# Editing a minibinder against the acetolactate synthase small subunit

The binder covers a mostly helical surface on the small subunit of bacterial acetolactate synthase, where nonpolar side chains lie among polar and charged ones. It is a 91-residue minibinder that meets this surface mainly with its first two helices. All structures here are computed, and every outcome is a prediction from the modeled interface, not a measurement.

Target sequence: MNVRNHTISLLVKNKPDVLARISGILSAKGFNIENISANVTMNPDITKITMVAKGDTATIVKIEKEMKKLIDVVDVIRVKEKNAIQREMALIRVRIDRETRNNVMKTLDSLRCRVLDESSDRLLLEITGETGEIDQALTALEALGMEDMSRSGVVVL

Starting binder sequence: SDDDDDDDAEFRLVRAIQRAQGAIKFMERMLSSDNFDPDIFEFFLKLLAKRLKKMEPIIDKINNPALRREYRQAKRRYRRLRRAFRRRISQ

Predicted structure:
Amino acid sequence: MNVRNHTISLLVKNKPDVLARISGILSAKGFNIENISANVTMNPDITKITMVAKGDTATIVKIEKEMKKLIDVVDVIRVKEKNAIQREMALIRVRIDRETRNNVMKTLDSLRCRVLDESSDRLLLEITGETGEIDQALTALEALGMEDMSRSGVVVL
Amino acid sequence: SDDDDDDDAEFRLVRAIQRAQGAIKFMERMLSSDNFDPDIFEFFLKLLAKRLKKMEPIIDKINNPALRREYRQAKRRYRRLRRAFRRRISQ
């Protein structure tokens, strides 16, 4: 019995209250959701909701069963790690000063962070990658004086 | 008021320890990788040393054994990283 992250995608009808009903089920059943993202698909009547749940295989199977019971859920897709492409994006603001700037910039290059904007005392950064890559970069960015961070959640294909 | 001030100081100390742990994890990964950069590693060593020094008087005044244990662990990992750095740059 191995606890790990499981990714599941829902195709749902694009109705105003569908997300509220899904979150209500997740809360009532106590599922451990690490992140969730929702975006309209190329079909404007359908929204794709991608969730990462922490638990064993029984946990993801239970989530699948509960989601299939919802009237507006069109499909439930368990994402297989082997063949899936998973990405996350984070936006970060980091404080800099004149004395440390060169070492900070060198560090950002090693983390493959993209600088979106620079002022005299702050950098705005973007990083895109797999969840583990972003997690690792955030530990270094925290050490550098990260002031704020916004994270998209997982996009999967 | 005194309880609120202690909570604020404790919260700031938790944040400082988390930042120290982030630096430690980053440096440990660098040692195990093919992409060791001695300038970046030394920069993080100095950052970590400064933060640990600033925490020392605060950790002694806050009565929280768990935070003291985390602080001592961070200091031990810092010393190991410093020794590892010295070995790498002497080669």

The covered surface comprises a helical stretch from T100 to L111, another from Q136 to L144, and the loop residues G145 and M146. Residues numbered 100 or higher belong to the target, and lower numbers to the binder. Each candidate is made from the running best and compared with it, beginning with the starting design.

## F44->A

With F44->A, predicted affinity falls sharply. In the running best, this phenylalanine on binder helix 2 lies against target T107, A140, A143 and L144, spanning both helical stretches. The candidate cannot be placed on the target with confidence. A methyl group probably leaves most of the ring's space unfilled.

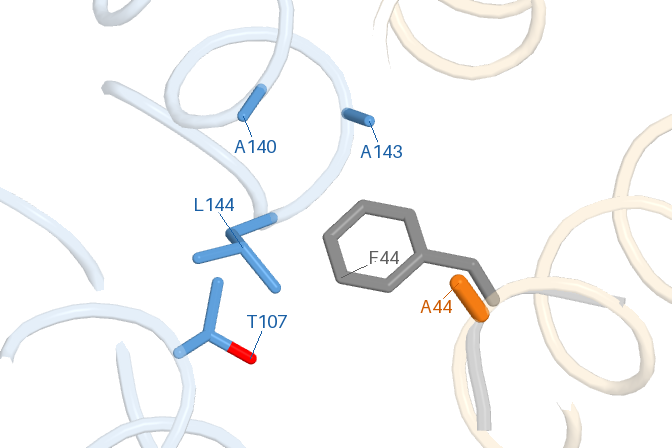
F44->A, overlaid on the earlier pose, near target T107, A140, A143 and L144, with the old side chain gray, the new one orange and target residues blue. Dashes in these pictures mark polar contacts in a single prediction; the discussion ignores those that don't recur across predictions.

## R19->L and F26->E

The candidate combining R19->L and F26->E, both on helix 1, ranks far worse. R19 rests against target E142 and G145, forms a salt bridge with E142 and hydrogen-bonds to the M146 backbone. F26 covers target T107, L111 and A140. No reliable pose emerges after the edits. Leucine cannot make arginine's polar bonds, and glutamate brings charge to a largely nonpolar patch, so either could be responsible.

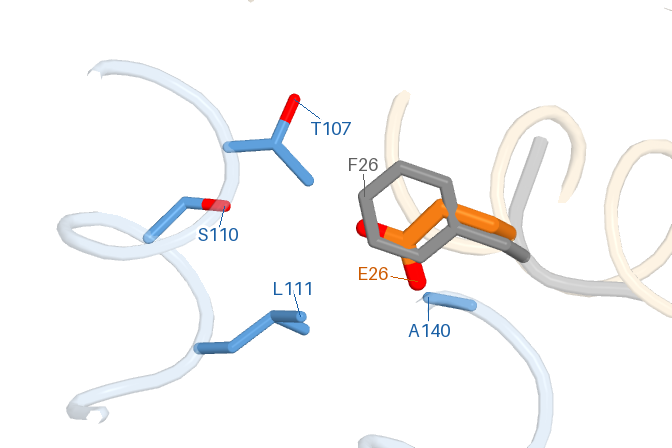
F26->E beside target T107, S110, L111 and A140.

## A23->I

A23->I is predicted to impair binding severely. The alanine, on helix 1, only grazes target T139 and A143, and the isoleucine candidate has no dependable placement. Light contact need not mean spare room: a bulky, branched side chain may hold the helices apart here.

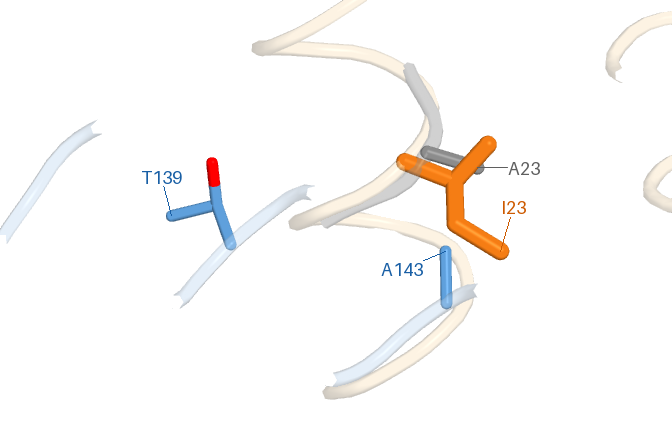
A23->I, overlaid on the earlier pose, near target T139 and A143.

## D39->Y and R51->W

Predicted affinity is much lower with D39->Y and R51->W together. On helix 2, D39 pairs with the positive charge of target K106, while R51 hydrogen-bonds to the backbone of target A143. The candidate's pose is uncertain. Replacing both charged residues with large aromatics removes the salt bridge and may disturb the hydrogen bond, but the effects cannot be separated.

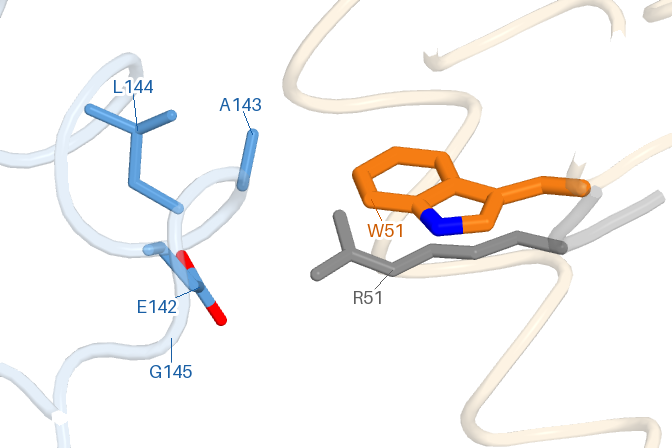
R51->W beside target E142, A143, L144 and G145.

## D39->E

D39->E leaves predicted affinity essentially unchanged. Glutamate forms the same salt bridge with target K106 as aspartate, and the flexible lysine presumably accommodates the extra methylene. The edit is not carried forward.

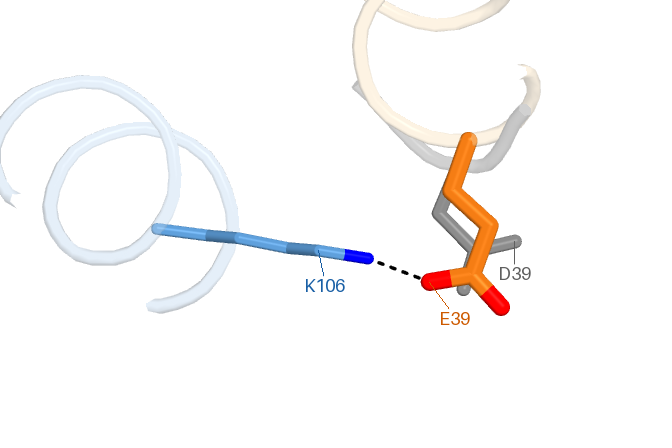
D39->E beside target K106.

## I40->V

The I40->V candidate ranks worse. I40, on helix 2, lies against target K106, whose long hydrocarbon stem offers a nonpolar surface. With valine, the complex is no longer modeled confidently. The side chain is only one carbon shorter, which suggests that reach matters here.

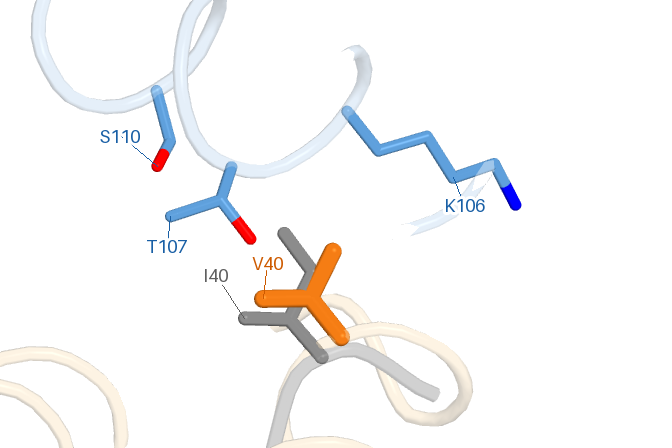
I40->V beside target K106, T107 and S110.

## F26->L

Predicted affinity drops steeply with F26->L. The ring's contacts with target T107, L111 and A140 give way to an unresolved pose. Leucine is still hydrophobic, so the patch appears to need the breadth or flat shape of an aromatic ring as well.

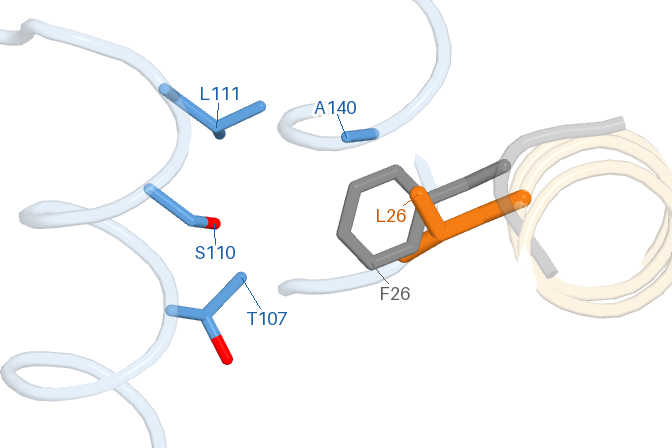
F26->L beside target T107, S110, L111 and A140.

## F26->W

F26->W is predicted to impair binding, though less than leucine does. Tryptophan keeps the contacts with target L111 and A140 but loses the one with T107. An aromatic ring thus seems able to hold the pose, with the larger indole fitting less well than phenylalanine.

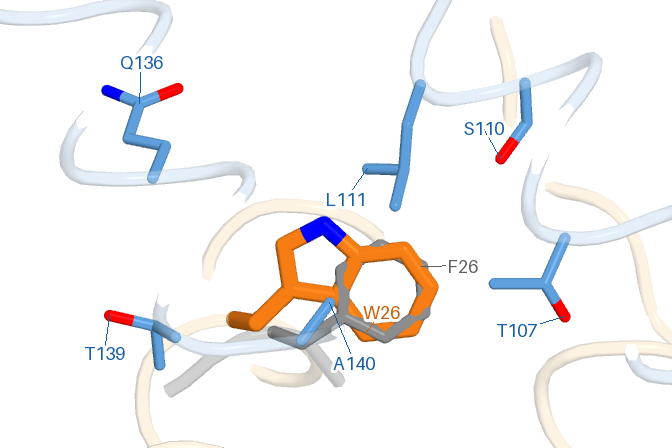
F26->W beside target T107, S110, L111, Q136, T139 and A140.

## F43->R

With F43->R, the design ranks far worse. F43 extends from helix 2 to target T100, N103, V104 and L144, whereas the arginine candidate finds no trustworthy position. Although the threonine and asparagine are polar, the valine and leucine probably make this a poor place to bury a charge.

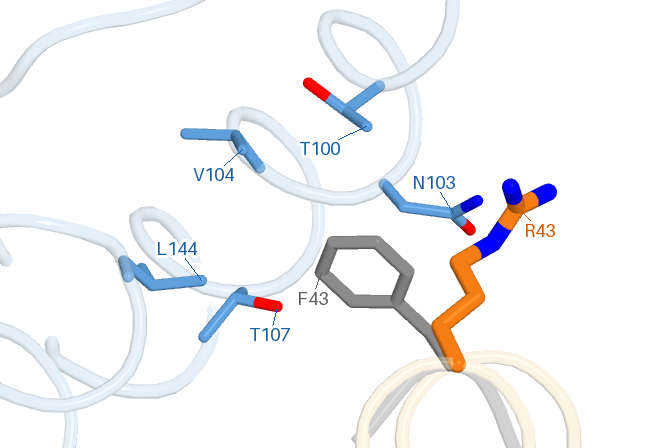
F43->R, overlaid on the earlier pose, near target T100, N103, V104, T107 and L144.

## R15->T

Predicted affinity stays about level with R15->T. R15, on helix 1, forms a salt bridge with target E142, and threonine makes no lasting contact. The bridge appears dispensable, perhaps because binder R19 engages the same glutamate. The running best keeps R15.

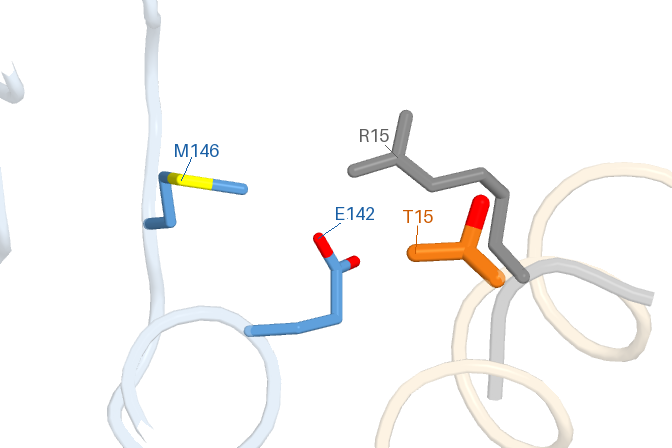
R15->T beside target E142 and M146.

## R19->A

R19->A lowers predicted affinity. Alanine can supply neither the salt bridge to target E142 nor the hydrogen bond to the M146 backbone, and the pose becomes uncertain. R19 seems to matter more than R15, plausibly because it also lies snugly against target E142 and G145.

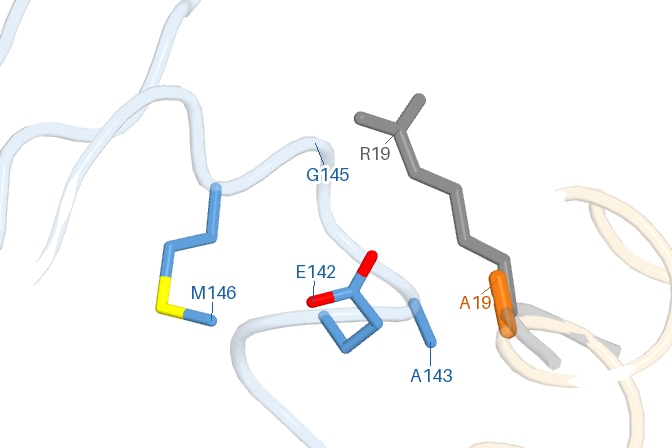
R19->A, overlaid on the earlier pose, near target E142, A143, G145 and M146.

## A23->P

For A23->P, predicted affinity is far lower. Alanine sits lightly against target T139 and A143, and the proline candidate cannot be positioned reliably. Proline lacks the backbone NH that a helix needs and may distort helix 1. Together with the isoleucine result, this points to a small, helix-friendly residue.

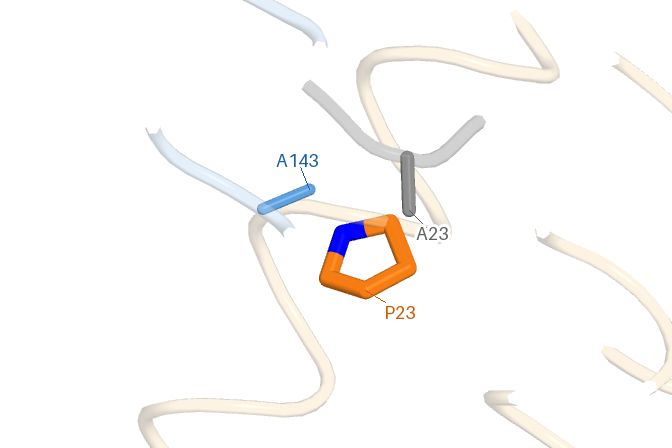
A23->P beside target A143.

## R19->Q and I40->T

Together, R19->Q and I40->T are predicted to impair binding greatly. Glutamine has no charge to pair with target E142, and threonine is shorter and more polar than the isoleucine against target K106. The model settles on no clear pose. Both positions also fare worse when edited singly, so both may contribute.

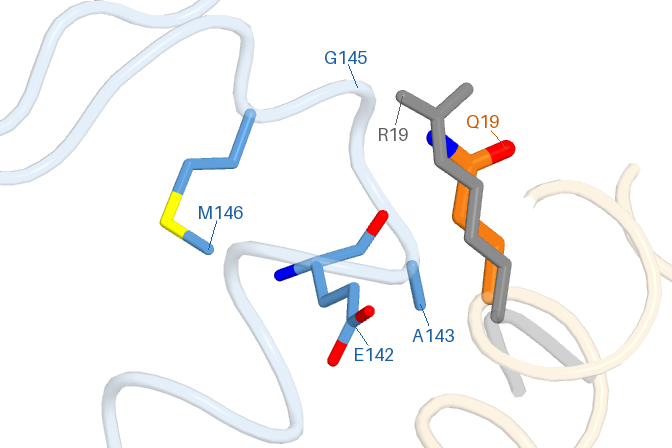
R19->Q beside target E142, A143, G145 and M146.

## I17->L

With I17->L, predicted affinity rises. Neither residue at this helix 1 position is in sustained contact with the target, so the contacts do not explain the gain. Leucine generally suits helices better than isoleucine and might steady the binder's fold. This candidate becomes the running best.

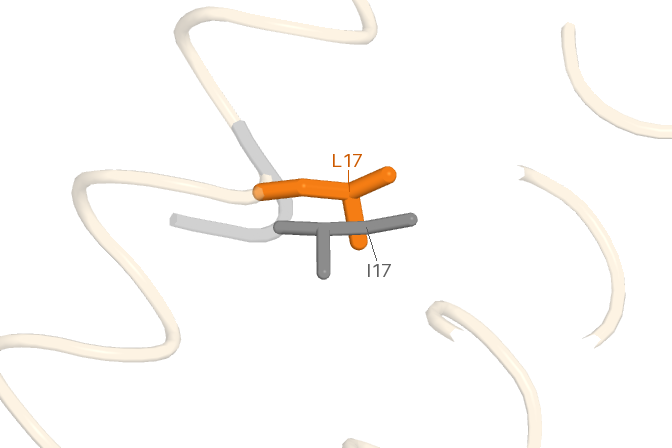
I17->L, with no target residue close enough to be drawn.

## F44->M

The F44->M candidate ranks far worse than the new running best. Phenylalanine fits against target T107, A140, A143 and L144, while methionine yields no convincing pose. Since a long, flexible nonpolar chain fares poorly just as alanine does, the site probably depends on a broad, rigid ring.

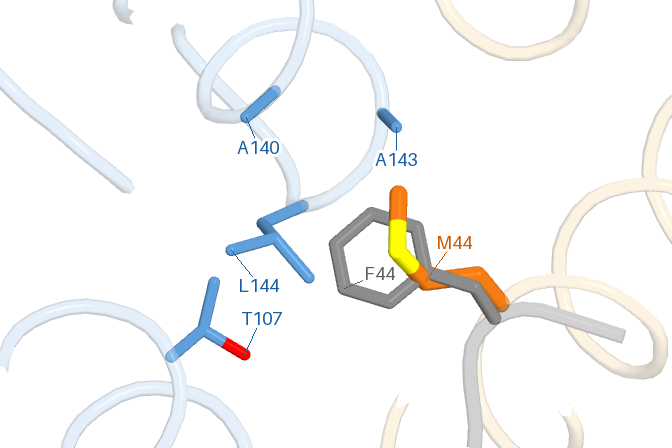
F44->M beside target T107, A140, A143 and L144.

## G22->A

G22->A raises predicted affinity substantially. Glycine, on helix 1, merely brushes target T139, A140 and A143, whereas alanine sits firmly against T139, E142 and A143. The methyl group likely fills a small gap and may also stabilize the helix. The gain comes even though binder R29 loses its hydrogen bonds to target T139 and the Q136 backbone. The edit joins I17->L in the running best.

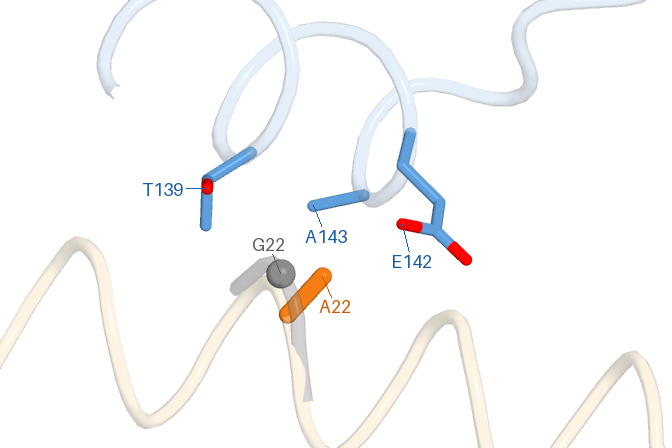
G22->A beside target T139, E142 and A143.

## L47->V and R51->H

The pair L47->V and R51->H, both on helix 2, is predicted to improve binding. L47 only skims target A143 and L144, but V47 makes close contact with L144. H51 preserves arginine's hydrogen bond to the A143 backbone. Elsewhere, binder F26 gains contact with target Q136, and F44 picks up A140, a contact also seen in the starting design. The shorter side chains may let the binder settle more closely, though neither edit can be credited alone. Both are carried forward.

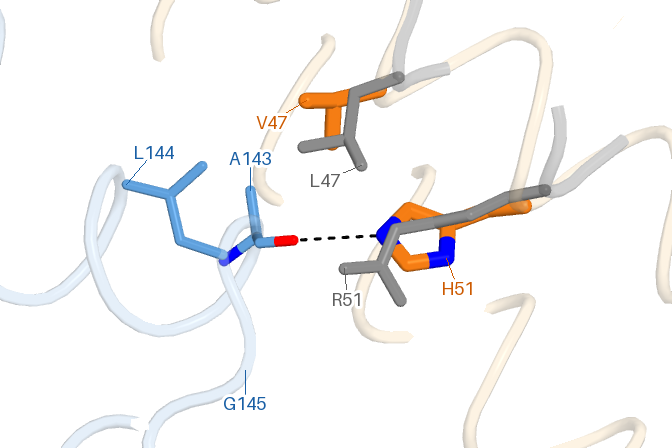
R51->H and L47->V beside target A143, L144 and G145.

## The final design

The best design overall carries I17->L, G22->A, L47->V and R51->H. It ranks far better than the start, and its interface is predicted with confidence.

Final binder sequence: SDDDDDDDAEFRLVRALQRAQAAIKFMERMLSSDNFDPDIFEFFLKVLAKHLKKMEPIIDKINNPALRREYRQAKRRYRRLRRAFRRRISQ

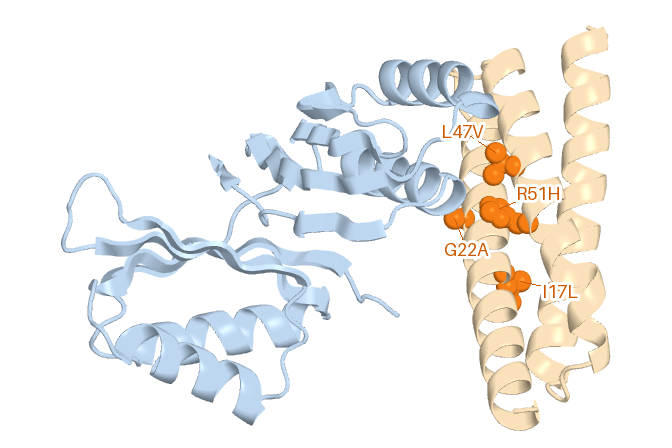
The whole final complex, with the target pale blue, the binder pale orange and side chains that differ from the start as orange spheres.

## What the target wants from a binder

The predictions favor phenylalanine at binder positions 26, 43 and 44. In the final model, F26 covers target L111, Q136 and A140; F43 meets T100, N103, V104 and L144; and F44 lies against T107, A140, A143 and L144. Every replacement tried at these positions ranks worse, whether aliphatic, charged or a larger aromatic.

Facing target T139 and A143, the models prefer small, helix-forming residues, with alanine at both 22 and 23. Glycine seems too small at 22, while isoleucine and proline are best avoided at 23.

Around this core, the predictions favor arginine at 19 for target E142 and isoleucine at 40 against target K106. That lysine also pairs with binder D37 and with either acidic residue at 39. The salt bridge from R15 and the hydrogen bonds from R29 appear expendable. Valine at 47, against target L144, and histidine at 51, bonded to the A143 backbone, are favored as a pair, whereas tyrosine at 39 combined with tryptophan at 51 is disfavored. Leucine is preferred at 17, although it makes no lasting contact with the target.